Interviewer: The target is a WD repeat protein from Marseillevirus: MAYCVSVNADESCVLFGLEKGFKVYDVKTQKLLLWRDVGPVTAVRILSKSNILAFVGFDKRKLTFWNDETKKRSAEIAFPKTITQFLFGRNKMIVSTDEKTYLYDLETLKLLGGYETTQNPHGSISVNDDRSQHVFAFPGMKQGYVHIIKNGISSFVKAHEGVLRFLSLNREGNLLATCSEKGTAVRVFDTVSGERVANFRRGKTETKINHISWSKDSKFLCVSSERGTSHVFRINKAPRTSSLSGILPDPLSDYANSESSWCLARYLHPKGISIISDSSLKHFSVDGYVAECIVPESGGEALFLEQRKL

The starting minibinder is: GLDEKVEELGRRVRRESGYPITYDILRRYIRMRAEEMDADEIASSLARNLRLKDPSLKELLREVVRRVHRRLFG

Computed backbone of the complex, before any changes:
């Protein structure tokens, strides 16, 4: 059983951290791309489909870069606290510790900025995958607030009352999906205006959200949870008019106006992540299995197709 | 032949239910269910899961499932 399962920025690769190294698979073909024994790997990411990877071993304060062309460790960055999450964007990197988030330029490995945050025990951070638009999202100084940096300009959004659990920017970086530790609501914000463009109801029962996947065209959002379900939501970017919210923005109003999922996939491994692409939902789990479901064009229940070992 | 029938099935199922059914999807679904179901049971199960209502489409599905099952298992 792997220590972790993760994806690269455009979700073209899925990665497994293992006691004896890491594996990288192509998501579409499910072919093994890389397998290296670098010792224990508890977190790993790959830059696009390149030869550049970064991983964390048992020393959770050290981020190690691996160059797979030379088969050598190429750099290390040591942090004063435990790394809770790190992600690559197109040419940027974001790294979190519990109360601080660091932004890096990947071409130079220079620190672009360090930001104090409220507690971030889940490593709720995001960076988009675009060469010209550079967007970062991470917790603000107050619980439930997201600090957004778009092309060097800061803004803030109040996304939830509780502790943030997962943040996910779409590729363009113009939309941000959020959830809290409750995992009952998923919200989407415009990263320029800060306006909430969607408020989704995942479910009544609280759960840990494992992953939020954007379709490439940003029309769909897939949310994976430890309840073994993945909920697919359809994104409608219709402009918000003031009269549409004739009901006051309070918790009861938000619940009444929330949207349920467009498609639901069930009976998935609880320690996995779902990726949505075309009409397919692929769920990769720490036991090394992939489950594939067919997403109907009309929405509704996903058709379970098969499950196999990678 | 079978290829033409699978293409016809795919078009009609997509139109009626929205599911993009292909030969590869049929083969994988049939293989997974075959340990517990015969070909006719598999076809009935799939028709229910796809929410098909048109009797002629259900019969086409049954025919195609039988032929794919035969190709897979002899």
């Amino acid at each position: 059983m792997a220590y972790c399962v993760s994806v690269n920025a455009d979700e073209s690769c899925v990665l497994f951290g293992l006691e004896k190294g890491f594996k990288v698979y192509d998501v579409k073909t499910q072919k093994l791309l890389l397998w290296r024994d670098v010792g224990p790997v508890t977190a790993v990411r790959i830059l696009s489909k390149s030869n550049i990877l970064a991983f964390v071993g048992f020393d959770k304060r050290k981020l190690t870069f691996w160059n797979d062309e030379t088969k050598k460790r190429s750099a290390e960055i040591a942090f004063p606290k435990t790394i809770t999450q790190f992600l690559f964007g197109r040419n940027k990197m974001i790294v979190s510790t519990d109360e601080k988030t660091y932004l890096y330029d990947l071409e130079t490995l220079k620190l672009l900025g360090g930001y104090e945050t409220t507690q971030n025990p889940h490593g709720s951070i995001s960076v988009n995958d675009d060469r010209s638009q550079h967007v970062f999202a991470f917790p603000g100084m107050k619980q439930g607030y997201v600090h957004i940096i778009k092309n060097g300009i800061s803004s803030f959004v109040k996304a939830h009352e509780g502790v943030l659990r997962f943040l996910s920017l779409n590729r363009e970086g113009n939309l941000l999906a959020t959830c809290s530790e409750k995992g009952t609501a998923v919200r989407v914000f415009d990263t320029v205006s800060g306006e909430r463009v969607a408020n989704f109801r995942r479910g009544k029962t609280e759960t840990k959200i494992n992953h939020i996947s954007w379709s490439k065209d940003s029309k769909f959002l897939c949310v994976s949870s430890e309840r073994g379900t993945s909920h697919v939501f359809r994104i409608n970017k219709a402009p918000r008019t003031s009269s549409l919210s004739g009901i006051l923005p309070d918790p009861l109003s938000d619940y009444a106006n929330s949207e349920s999922s467009w498609c639901l996939a069930r009976y998935l491994h609880p320690k996995g992540i779902s990726i949505i692409s075309d009409s397919s939902l692929k769920h990769f789990s720490v036991d090394g299995y992939v489950a594939e479901c067919i997403v109907p064009e009309s929405g509704g229940e996903a058709l379970f197709l098969e499950q196999r070992k990678l | 032949g079978l290829d033409e029938k699978v293409e016809e099935l795919g078009r009609r199922v997509r139109r009626e239910s929205g599911y993009p059914i292909t030969y590869d999807i049929l083969r994988r679904y049939i293989r997974m269910r075959a340990e517990e179901m015969d070909a006719d049971e598999i076809a009935s199960s799939l028709a229910r899961n796809l929410r098909l209502k048109d009797p002629s489409l259900k019969e086409l599905l049954r025919e195609v499932v039988r032929r794919v099952h035969r190709r897979l298992f002899g």

Designer: All structures and binding effects here are computed estimates, untested by experiment.

Interviewer: In the binder, Arg33 grazes target Phe304 and Leu50 grazes target Leu303. Does R33L/L50Y improve binding, or is it a liability?

Designer: It's a predicted liability, leaving no reliable pose. Such light contacts don't explain why. We keep the starting design.

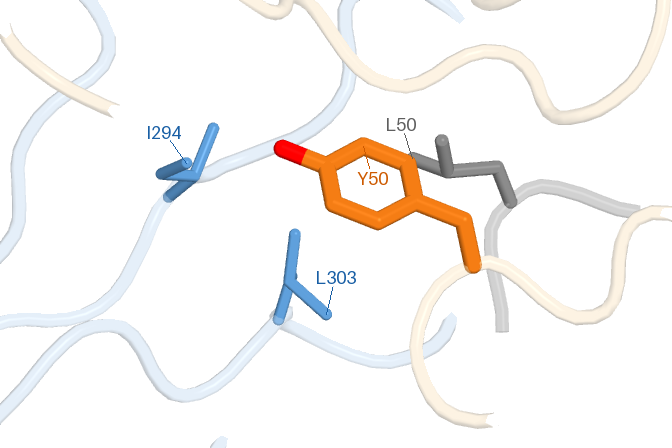
L50Y near target Ile294 and Leu303, with the old side chain gray, the new orange and target residues blue. Each close-up shows one of several predicted models, with close polar atoms joined by dashes; the text follows the consensus of the predictions, so the two can differ.

Interviewer: Binder loop residue Tyr19 rests against target Pro296 and Leu303 and hydrogen-bonds to Glu301's backbone. Estimate whether Y19F improves, impairs or maintains binding.

Designer: It likely improves it greatly and becomes the working design. Phe19 loses the hydrogen bond but adds target Ile294, so a nonpolar ring may suit this hydrophobic patch. Binder Met32 leaves target Phe304 and Leu305, while binder Tyr29 meets Leu303 and Leu305, and Arg33 bonds to Phe304's backbone.

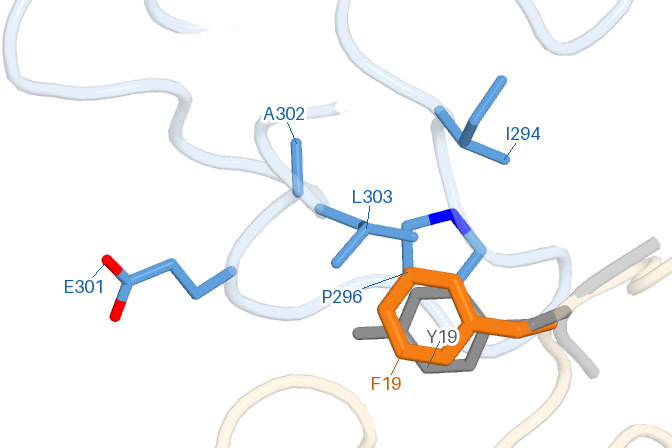
Y19F with target Ile294, Pro296, Glu301 and Leu303.

Interviewer: In binder helix 2, Arg28 forms salt bridges with target Glu292 and Glu306, and Tyr29 covers target Leu303 and Leu305. Is R28H/Y29S tolerated without loss of affinity?

Designer: No, predicted affinity drops sharply, with no dependable pose. Histidine is shorter and mostly uncharged, and serine offers little packing surface. Either could be responsible.

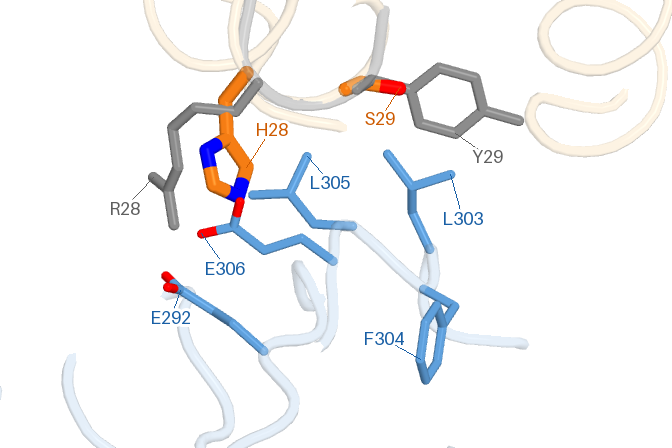
R28H/Y29S overlaid on the earlier pose, with target Glu292, Leu303, Leu305 and Glu306.

Interviewer: Binder Arg14 forms a salt bridge with target Glu297, and Gly18 bonds to it backbone to backbone. Does R14N/G18H help or hurt?

Designer: It hurts badly in the model, and placement becomes uncertain. Asparagine removes the charge, while histidine may crowd the loop.

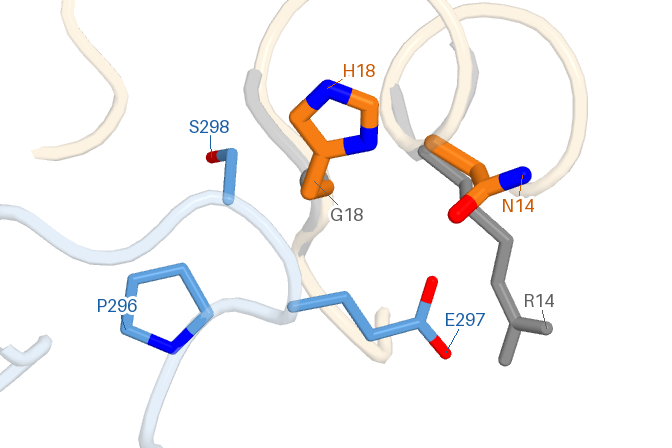
R14N/G18H overlaid on the earlier pose, with target Pro296, Glu297 and Ser298.

Interviewer: Binder Met32 lies against target Glu306, one of Arg28's partners. What's your estimate for R28Y/M32L?

Designer: It likely impairs binding severely. No convincing pose emerges, plausibly because tyrosine cannot pair with the glutamates by charge, though leucine may contribute.

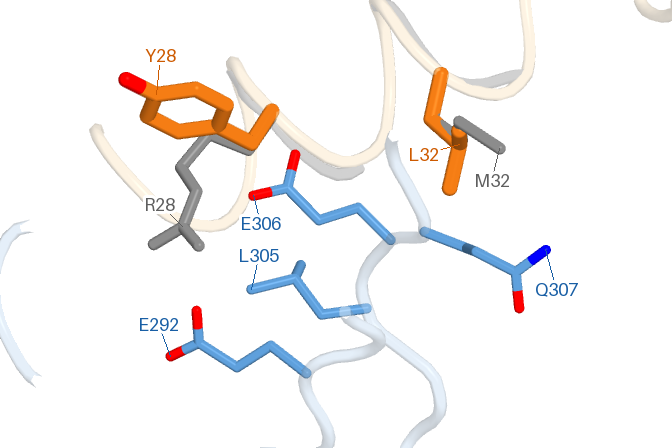
R28Y/M32L overlaid on the earlier pose, with target Glu292, Leu305 and Glu306.

Interviewer: Binder Arg14 pairs with target Glu297, and Phe19 contacts target Ile294, Pro296 and Leu303. Is R14N/F19I tolerated?

Designer: No, modelled affinity falls. Ile19 keeps those partners, but Asn14 only brushes Glu297. Binder Ser17 and Pro20 lose their contacts with target Ser298 and Ile294. Binder Arg51 gains a salt bridge to target Glu301, apparently too little compensation.

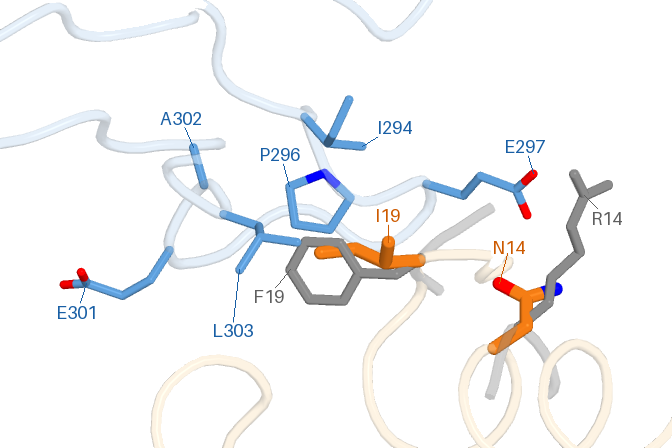
R14N/F19I with target Ile294, Pro296, Glu297 and Leu303.

Interviewer: R14P/I25V changes that same arginine and binder Ile25, which sits against target Ile294. Improvement or liability?

Designer: A major predicted liability, without a trustworthy pose. Proline removes the charge and may distort helix 1, while valine shortens a hydrophobic contact.

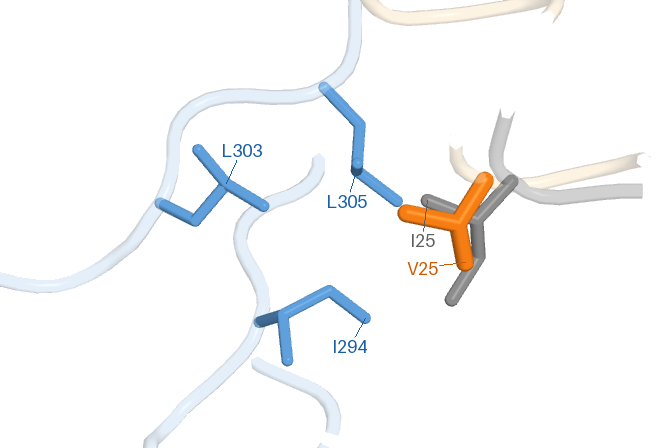
I25V with target Ile294, Leu303 and Leu305.

Interviewer: Binder Phe19 occupies the target's hydrophobic patch, and Met32 touches target Glu306. Estimate the effect of F19Y/M32A.

Designer: It likely improves binding, and we carry both forward. Tyr19 regains its bond to target Glu301 and loses Ile294, while Ala32 still touches Glu306. Binder Arg51 loses its bonds to the target backbone. This candidate differs from the start only by M32A, so alanine itself appears beneficial, perhaps by giving helix 2 room to settle.

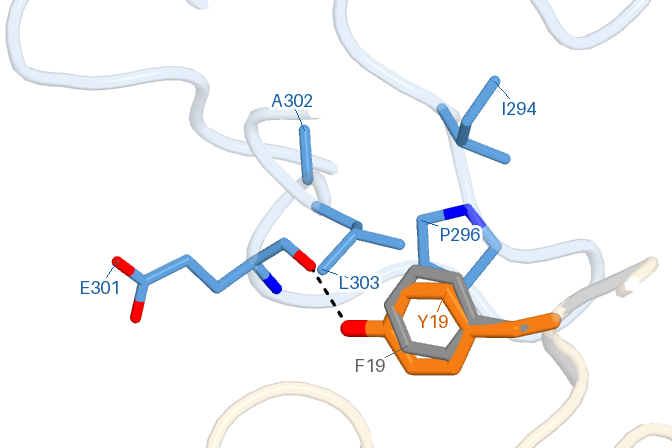
F19Y with target Ile294, Pro296, Glu301 and Leu303.

Interviewer: Binder Tyr19 again contacts target Pro296, Glu301 and Leu303, with Ile25 against target Ile294. Does affinity survive Y19W/I25L?

Designer: No, the predicted loss is large, and the pose is unresolved. Tryptophan may be too bulky, or leucine's different branching may fit poorly.

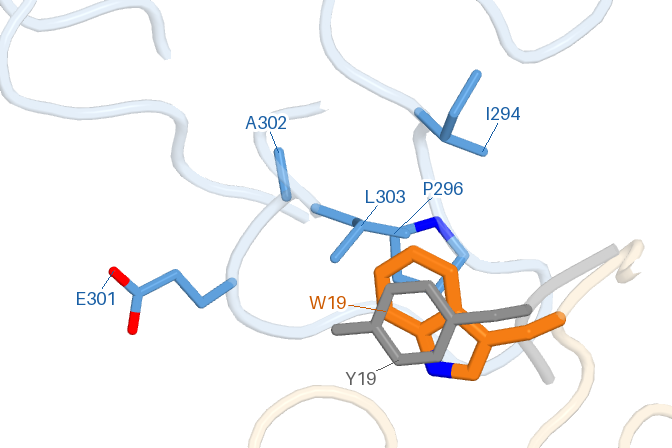
Y19W with target Ile294, Pro296, Glu301 and Leu303.

Interviewer: Binder Arg14 and Arg28 pair with target Glu297, Glu292 and Glu306. Is R14Q/R28L an improvement or a liability?

Designer: A severe liability in the prediction, with no settled placement. Both replacements are neutral, presumably leaving those acids without partners.

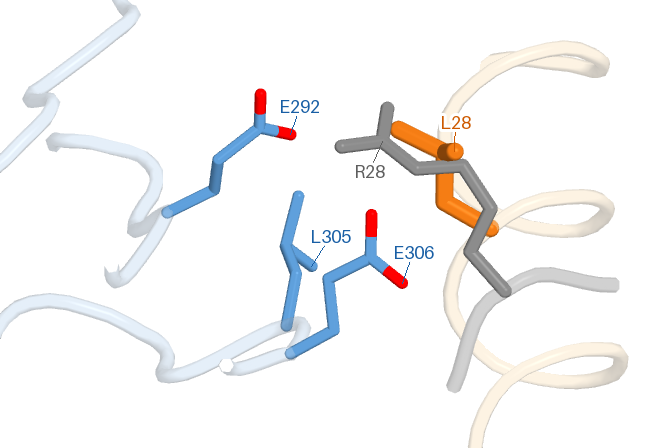
R28L with target Glu292, Leu305 and Glu306.

Interviewer: Binder Ser17 makes a backbone hydrogen bond with target Ser298, and Arg28 lies along target Leu305 besides making its salt bridges. How would you estimate S17D/R28M?

Designer: It likely impairs binding greatly, and no credible pose appears. Methionine offers length without charge, and aspartate may be repelled by this acidic surface.

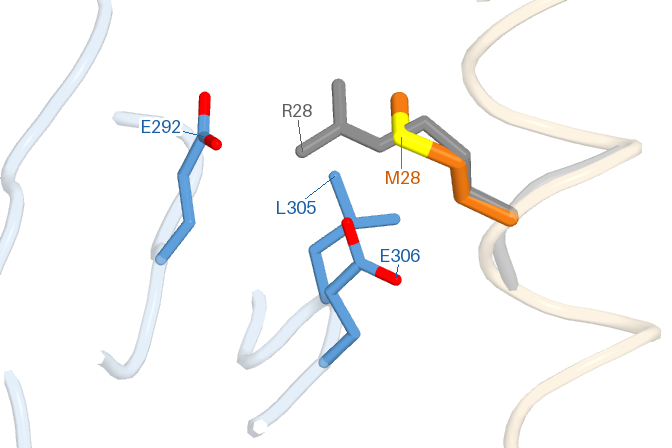
R28M overlaid on the earlier pose, with target Glu292, Leu305 and Glu306.

Interviewer: Binder Gly18 bonds to target Glu297's backbone, and Leu46 in helix 3 contacts target Leu303. Is G18A/L46F tolerated?

Designer: Yes, with predicted affinity about unchanged. Ala18 keeps the bond and adds packing against target Pro296 and Ser298, but Phe46 hardly reaches Leu303, and binder Ser17 loses its bond. Gains and losses may cancel. The working design stays as it is.

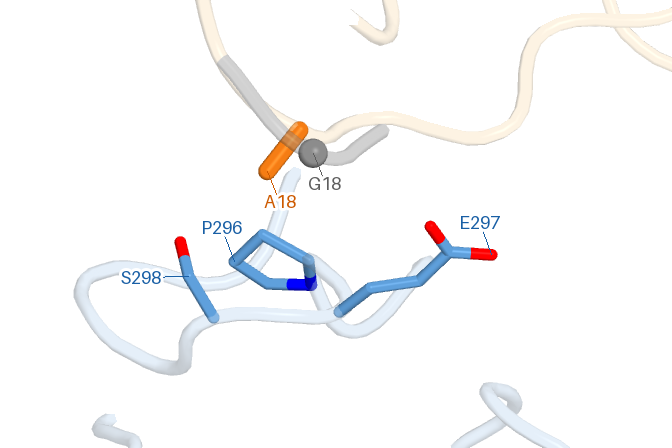
G18A with target Pro296, Glu297 and Ser298.

Interviewer: Binder Tyr19 sits against target Pro296 and Leu303 and bonds to Glu301. Does Y19R help or hurt?

Designer: It's predicted to hurt greatly, leaving the pose in doubt. Despite the nearby acids, this spot seems to need hydrophobic packing, which a flexible, charged side chain supplies poorly.

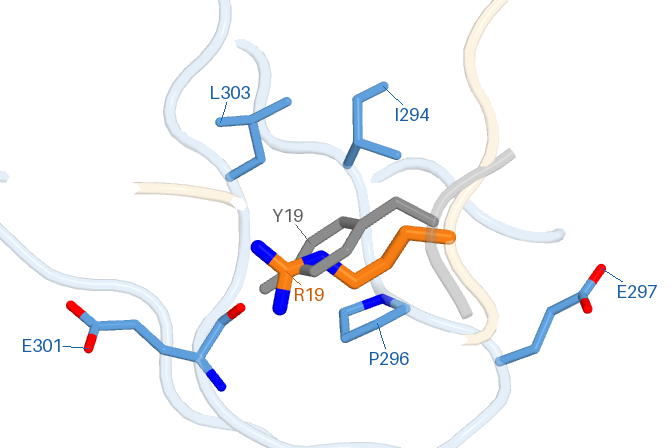
Y19R overlaid on the earlier pose, with target Ile294, Pro296, Glu297, Glu301 and Leu303.

Interviewer: Binder Arg28 bridges target Glu292 and Glu306, and Ala32 touches the latter. What do you expect from R28K/A32V?

Designer: It likely impairs binding heavily, with no reliable pose. Lysine keeps the charge but lacks arginine's broad hydrogen-bonding tip. Valine, bulkier than alanine and less suited to helices, could also be responsible.

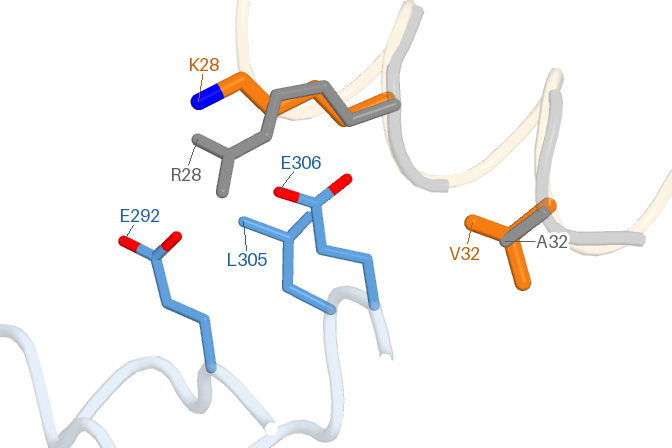
R28K/A32V with target Glu292, Leu305 and Glu306.

Interviewer: Binder Tyr19 retains its packing and its bond to target Glu301, while Ser45 in helix 3 has no consistent target contact. Is Y19F/S45E tolerated?

Designer: Yes, and predicted affinity even improves, so both stay. Phe19 keeps target Pro296 and Leu303, and binder Arg51 now bonds to Glu301's backbone. Glu45 makes no lasting target contact. Phenylalanine's earlier gain suggests it helps, but the two changes aren't separated here.

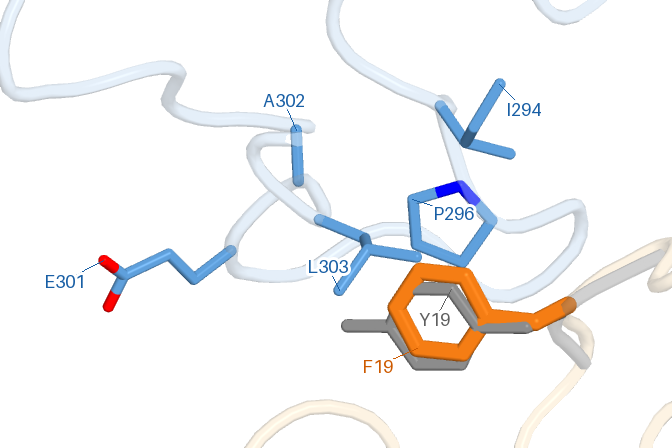
Y19F with target Ile294, Pro296, Glu301 and Leu303.

Interviewer: Which design comes out best?

Designer: This one, Y19F/M32A/S45E, with a confidently modelled interface and far better predicted binding than the start: GLDEKVEELGRRVRRESGFPITYDILRRYIRARAEEMDADEIASELARNLRLKDPSLKELLREVVRRVHRRLFG

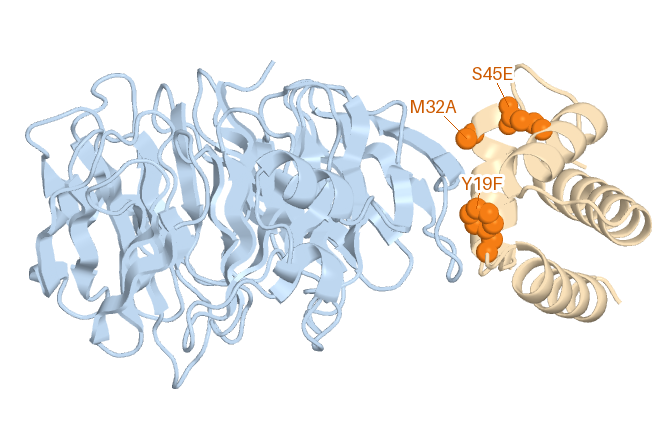
The final complex, with the target pale blue, the binder pale orange and the changed side chains as orange spheres.

Interviewer: What does this target want from a binder?

Designer: The predictions favor hydrophobic packing flanked by positive charge. Binder Phe19 covers target Pro296 and Leu303, with tyrosine a workable alternative. Binder Pro20 and Ile25 meet target Ile294, Tyr29 meets Leu305, and Leu46 and Asn49 meet Leu303. Binder Ser17, Gly18, Arg33 and Arg51 add hydrogen bonds involving the backbone.

They also favor arginine at binder position 14, facing target Glu297, and at 28, facing Glu292 and Glu306. Every candidate replacing either fares worse, although each carries a second change. Small side chains appear to suit binder positions 18 and 32. The models argue against arginine at 19 and, less certainly, against tryptophan there or reshaping Ile25.